# Shaping a minibinder for a DUF3783 protein

Let's begin with a tryptophan. It sat on a helix near the end of our target, a DUF3783 domain-containing protein from Clostridiaceae, offering a broad aromatic face beside a pair of glutamates.

Here was the target: MNNNKVMLIYGFHIGEIAKLDKLIEAKEIPGYKKISSEMSKMKISSILEGYKFEIYNGNLPKEKLVVFNNFNDVEINVAIKCLKEISKGIIMAVVTPTSIDWTFEYLLEHLIEERQWYKDNNPTK

And here was the starting binder, 80 residues long: DEEEEFRRVRREAYRIVRRALRRGLSEDEIRLALGEFRREATAGLEDLIEEYEEDGNPSWPYEGEIHAALLEAREARRRQ

The two are predicted to dock like this:
Amino acid sequence: MNNNKVMLIYGFHIGEIAKLDKLIEAKEIPGYKKISSEMSKMKISSILEGYKFEIYNGNLPKEKLVVFNNFNDVEINVAIKCLKEISKGIIMAVVTPTSIDWTFEYLLEHLIEERQWYKDNNPTK
Amino acid sequence: DEEEEFRRVRREAYRIVRRALRRGLSEDEIRLALGEFRREATAGLEDLIEEYEEDGNPSWPYEGEIHAALLEAREARRRQ
Repeated sequence: MNNNKVMLIYGFHIGEIAKLDKLIEAKEIPGYKKISSEMSKMKISSILEGYKFEIYNGNLPKEKLVVFNNFNDVEINVAIKCLKEISKGIIMAVVTPTSIDWTFEYLLEHLIEERQWYKDNNPTK
Repeated sequence: DEEEEFRRVRREAYRIVRRALRRGLSEDEIRLALGEFRREATAGLEDLIEEYEEDGNPSWPYEGEIHAALLEAREARRRQ
């Protein structure tokens, strides 16, 4: 498991990132690393280790994604509130012993499918 | 140990899916059972989960473990 406290962010625009930078400083939460569709075939572990390879011009869905690595519960709670001030519809997840071995595209596509399933099958919410 | 907790969640999710498959439950019924398990495993985080789900994000915090368990249990069933 990677011990660096970092959140991977995807699909944010320049203005949103500027807002995030201000909130990170003001709330003293761990920082982020931007990821892009060119990294779609990279494992999450490789991305966290700092490698960036432009292996493929991926056709990833146009979604906003944040994946937290090694954040504690307090840090996650503060970060979620900050992110909700910036945008709606952000897909959020944590890096786990299982998901760290997935590719970025597999993770994103899975989370989109799960969101759709939950939306379709949770009428009591 | 946090890694140990993730492994326990994966094992318990596996048992849930295996049991459901033996009972002939549908994919939707299996995912509902896993949803109930997810809520139990995240007891005490309900406010955080509610904020998260308001934006339509489904998968907190054991998503990888539960997904892997589902796939593994289905594979084991197909081999029988």

That tryptophan was the target's Trp117, and the glutamates were Glu113 and Glu114. The binder's second helix faced them, its first and fourth helices met the stretch around the target's Thr96, and its third helix and the following loop covered a largely hydrophobic patch.

Every structure and binding effect you will meet here was computed, and none was measured. Each mutant was compared with the baseline, meaning the best design up to that point.

## 1. W60Q

The W60Q mutant was predicted to associate with the target less readily than the baseline. Trp60, in a binder loop, had nestled against the target's Phe68, Ile76, Met92, Ala93 and Val94. The mutant could not be placed reliably, but a smaller, polar glutamine presumably made a poor cover for that greasy patch.

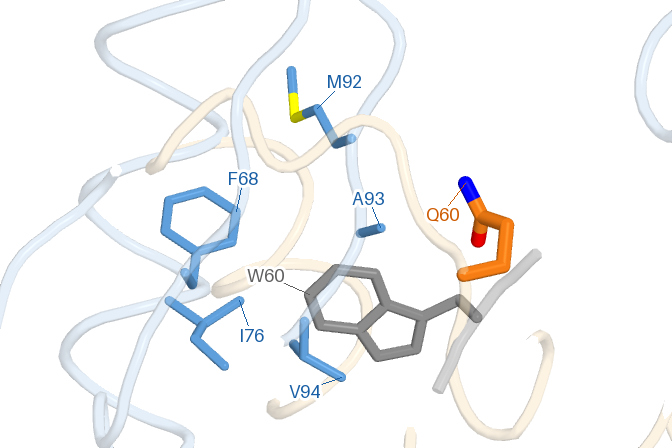
W60Q overlaid on the baseline pose, with the old side chain gray, the new one orange, and the target's Phe68, Ile76, Met92, Ala93 and Val94 blue. Here and below, any dashes link polar atoms that lie close in one sampled model; the description keeps to bonds found in a majority of the models.

## 2. D28G

The binder with D28G fell far short of the baseline in predicted binding. Asp28, on its second helix, had hydrogen-bonded to the target's Trp117. No dependable complex emerged. Glycine had no side chain to make that bond, and it may also have softened the helix.

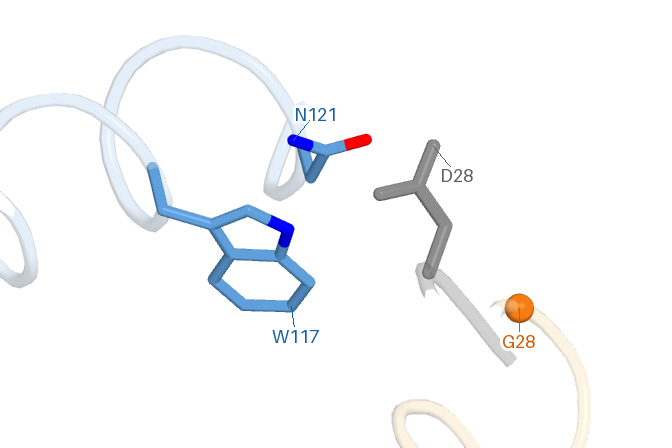
D28G overlaid on the baseline pose, beside the target's Trp117 and Asn121.

## 3. F6L

Modeling suggested that F6L greatly loosened binding. Phe6, on the binder's first helix, had rested on the target's Thr96 and Pro97, whereas the mutant's placement was uncertain. Aromatic rings often stack well on proline, so being hydrophobic was perhaps not enough.

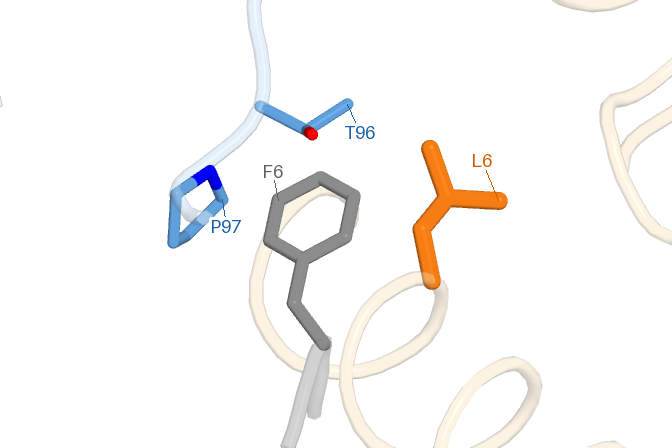
F6L overlaid on the baseline pose, with the target's Thr96 and Pro97.

## 4. G35Y and G64P

Let's talk about G35Y with G64P. Together they helped predicted binding greatly, and both entered the baseline. On the binder's second helix, Gly35 had made no lasting contact, while Tyr35 reached the target's Tyr118, Pro123 and Thr124. On the fourth, Gly64 had only grazed the target's Thr96, Thr98 and Trp102, while Pro64 settled against these and Ser99.

The binder's Glu3, Leu32 and Glu65 gained packing too. Filling empty space probably helped, though this mutant could not divide the credit between the changes.

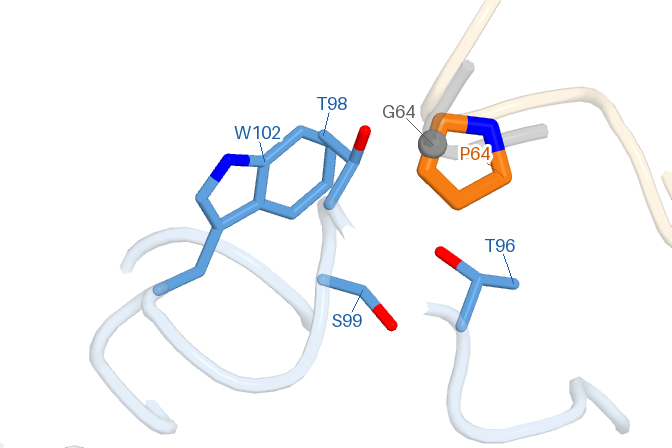
G64P among the target's Thr96, Thr98, Ser99 and Trp102.

## 5. R38A and W60Q

After R38A and W60Q, predicted binding deteriorated sharply. In the baseline, the binder's Arg38, on the second helix, only brushed the target's Tyr118, and its Trp60 lay against the target's Val94. The mutant gave no trustworthy pose. W60Q had already hurt alone, but the share owed to R38A remained unclear.

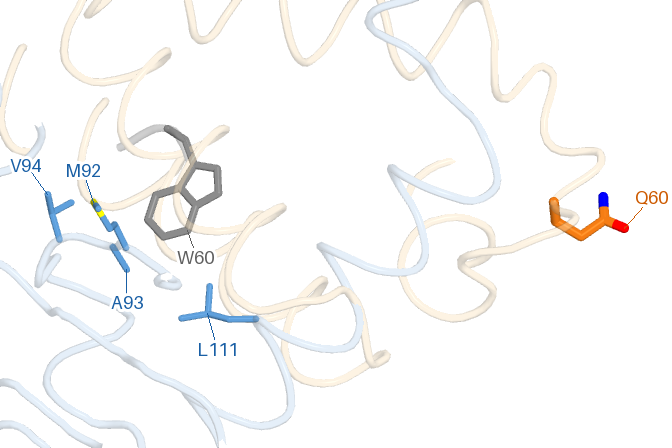
W60Q overlaid on the baseline pose, near the target's Met92, Ala93, Val94 and Leu111.

## 6. Y52F and P61A

After Y52F and P61A, the computed affinity was lower. On the binder's third helix, Phe52 kept the tyrosine's contact with the target's Met92 and added Ile80. In the binder's loop, Ala61 pressed on the target's Val94, which proline had scarcely touched. Losses elsewhere may have outweighed this: the binder's Glu3 and Trp60 lost packing, and its Glu54 lost a salt bridge to the target's Lys84.

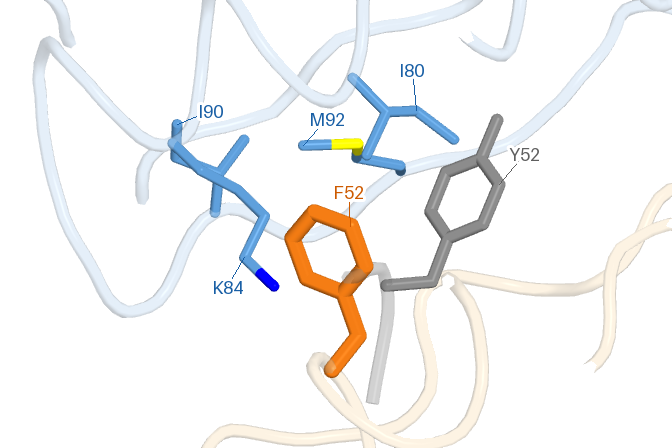
Y52F, with the old binder overlaid on the new pose, near the target's Ile80, Lys84, Ile90 and Met92.

## 7. P61L

The P61L mutant was expected to bind less readily than the baseline. Leucine also leaned on the target's Val94. The binder's Trp60 gained contact with the target's Met92, while its Glu3 lost the target's Pro97. These contacts hardly explained the result; perhaps proline's rigidity had held the loop in shape.

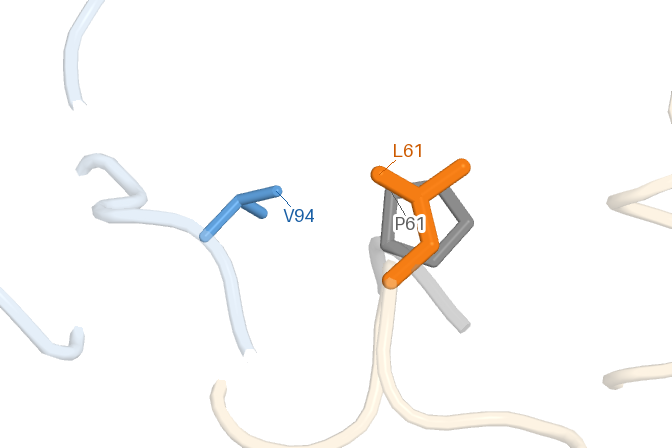
P61L beside the target's Val94.

## 8. F6S and R31Y

The binder with F6S and R31Y was predicted to underperform the baseline badly. Its Phe6 had covered the target's Thr96 and Pro97. Its Arg31, on the second helix, had lain along the target's Trp117 and formed salt bridges with Glu113 and Glu114. No convincing pose remained, and losing either the ring or the charge could have been responsible.

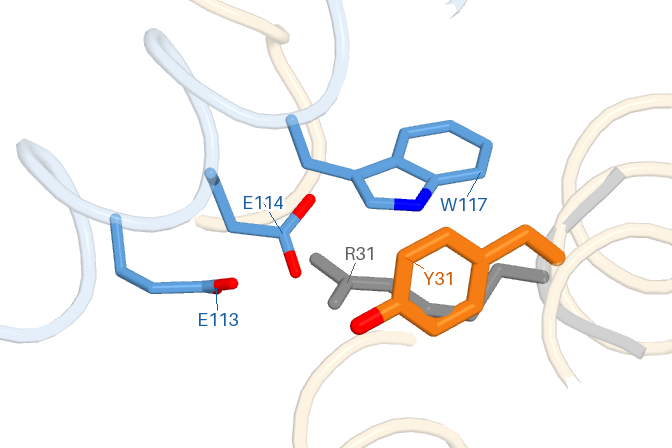
R31Y overlaid on the baseline pose, with the target's Glu113, Glu114 and Trp117.

## 9. R31V and P64T

The modeled complex suggested that R31V with P64T made binding much looser. The binder's Val31 touched the target's Trp117 and Asn121 but could form no salt bridges. Its Thr64 kept the target's Thr98 and Trp102 and hydrogen-bonded to Glu114, yet let go of Thr96 and Ser99. Despite some new packing elsewhere, the binder's Asp28, Tyr35 and Glu63 also lost contacts, so the damage was probably spread out.

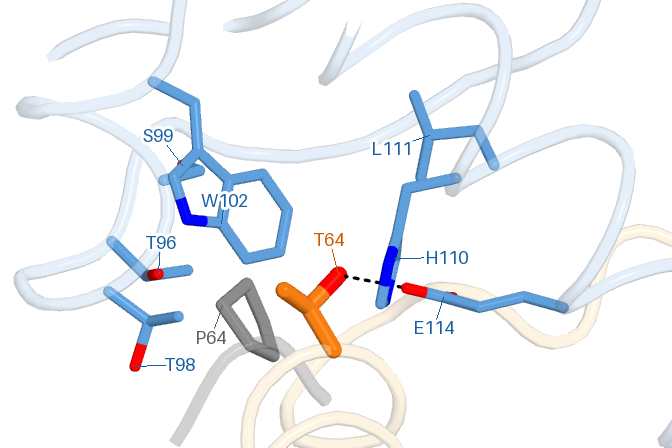
P64T with target residues including Thr96, Thr98, Ser99, Trp102 and Glu114.

## 10. Y35R

Now consider Y35R. It hurt predicted binding severely. The binder's tyrosine had fitted against the target's Tyr118, Pro123 and Thr124, whereas arginine merely skimmed Asn121 and Asn122. The pose shifted, costing the binder's Arg31 its bridge to the target's Glu113, and its Trp60 the contact with the target's Val94. The ring seemed to have anchored the wider interface.

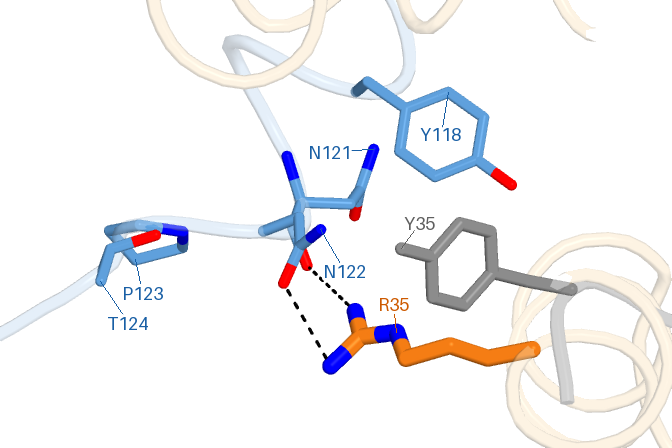
Y35R near the target's Tyr118, Asn121, Asn122, Pro123 and Thr124.

## 11. L71Y

Computed binding deteriorated after L71Y. Leu71, on the binder's fourth helix, had only just reached the target's Tyr106, and the new tyrosine found no stable partner. The binder's His67 even gained a hydrogen bond to the target's His110, so the contacts left this decline unexplained.

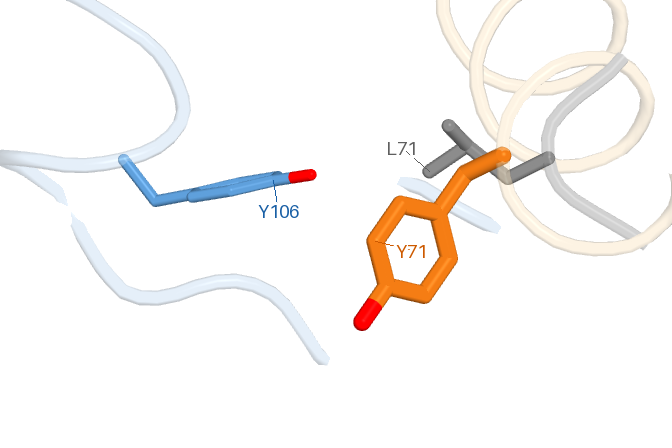
L71Y with the target's Tyr106.

## 12. R31Q

After R31Q, the predicted affinity was lower. Glutamine still lay against the target's Trp117, but the salt bridges to Glu113 and Glu114 were gone. The binder's Asp28 also lost its hydrogen bond, although its Arg38 gained one to the target's Tyr118. This single change suggested that positive charge mattered here.

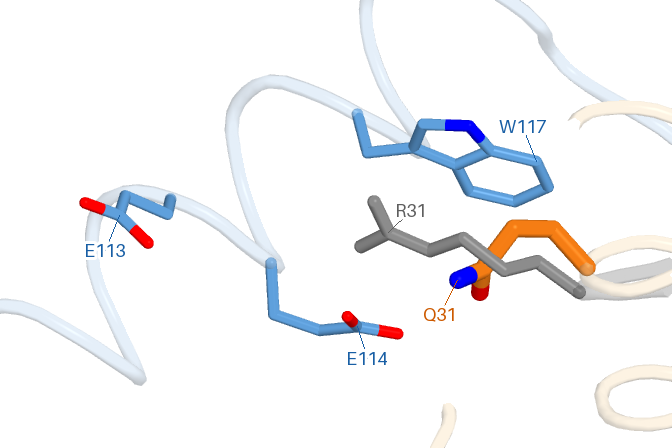
R31Q beside the target's Glu113, Glu114 and Trp117.

## 13. E63S

The E63S mutant was predicted to associate more readily than the baseline, and it became the new baseline. Glu63, on the binder's fourth helix, had hydrogen-bonded to the target's His110 while holding a negative charge against Glu114. Serine hydrogen-bonded to both, probably turning a repulsive neighbor into a partner.

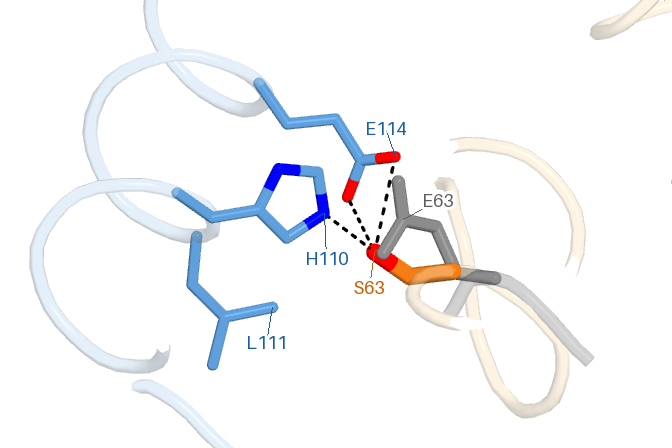
E63S near the target's His110, Leu111 and Glu114.

## 14. L45H

The binder with L45H roughly matched the baseline in predicted binding, and the change was not kept. In a binder loop, histidine hydrogen-bonded to the target's Asp73, which leucine had hardly reached. The binder's Glu51 gained packing on the target's Lys84, while its Glu3 lost a hydrogen bond to the backbone of the target's Met1. The effects may have canceled.

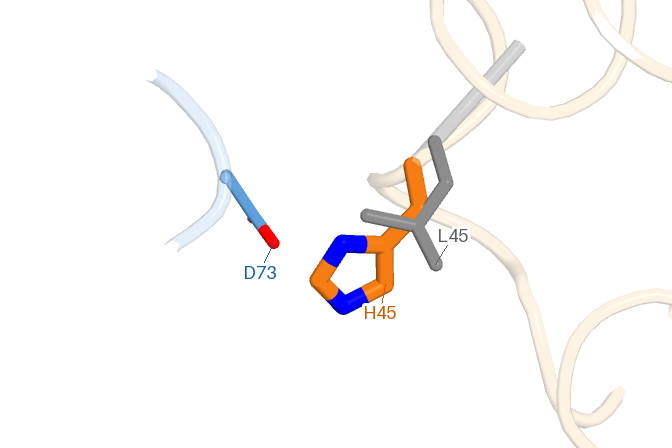
L45H beside the target's Asp73.

## 15. R31P and Y35M

Modeling suggested that R31P with Y35M loosened binding drastically. The binder's Arg31 had engaged the target's Glu113 and Trp117, and its Tyr35 the target's Tyr118, Pro123 and Thr124. The mutant had no reliable placement. Both charge and ring were gone, and proline may also have distorted the second helix.

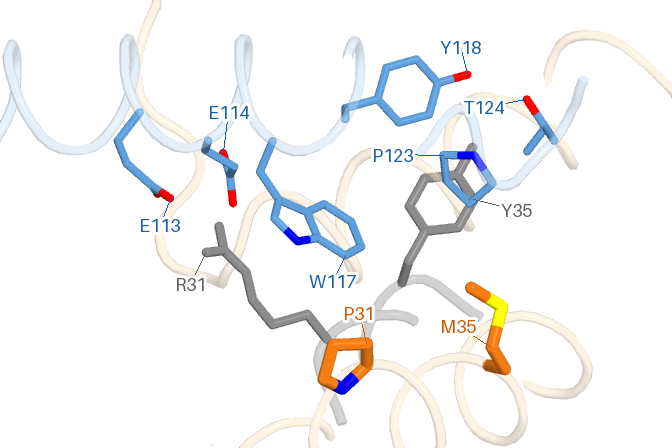
R31P and Y35M overlaid on the baseline pose, with the target's Glu113, Glu114, Trp117, Tyr118, Pro123 and Thr124.

## 16. Y35H and L48M

Let's turn to Y35H with L48M. The pair hurt predicted binding greatly. The binder's Tyr35 had sat against the target's Tyr118, Pro123 and Thr124, and its Leu48, on the third helix, against the target's Ile76 and Ile80. Histidine's smaller, more polar ring may have been a poor substitute, but with two changes and no credible pose, the cause stayed open.

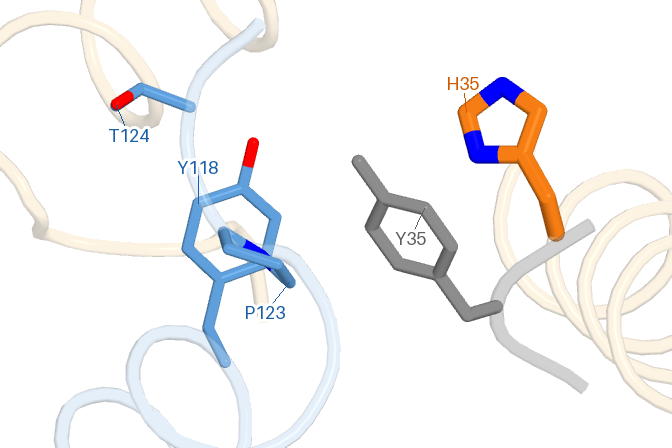
Y35H with the target's Tyr118, Pro123 and Thr124.

## What the predictions favored

The best design carried G35Y, E63S and G64P, and it was predicted to bind far better than the starting binder.

Here was its sequence: DEEEEFRRVRREAYRIVRRALRRGLSEDEIRLALYEFRREATAGLEDLIEEYEEDGNPSWPYSPEIHAALLEAREARRRQ

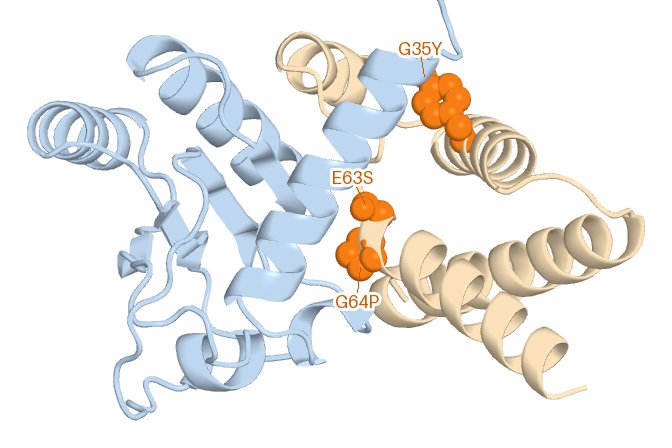
The whole final complex, with the target pale blue, the binder pale orange, and the side chains from G35Y, E63S and G64P as orange spheres.

So what did this target want from a binder? The predictions favored aromatic rings at binder positions 6, 35 and 60: phenylalanine on the target's Pro97, tyrosine against its Tyr118 and Pro123, and tryptophan over the hydrophobic patch around its Val94. Beside the target's Trp117, they favored a hydrogen-bond acceptor at binder position 28, and an arginine at 31 that could both lie on the ring and reach the acidic neighbors.

On the binder's fourth helix, they favored a small, neutral hydroxyl side chain at 63 and proline at 64, although that proline was never tested alone. They argued against trading the aromatic anchors for smaller or more polar side chains, replacing the binder's Pro61, putting tyrosine at its position 71, or pointing a negative charge at the target's Glu114.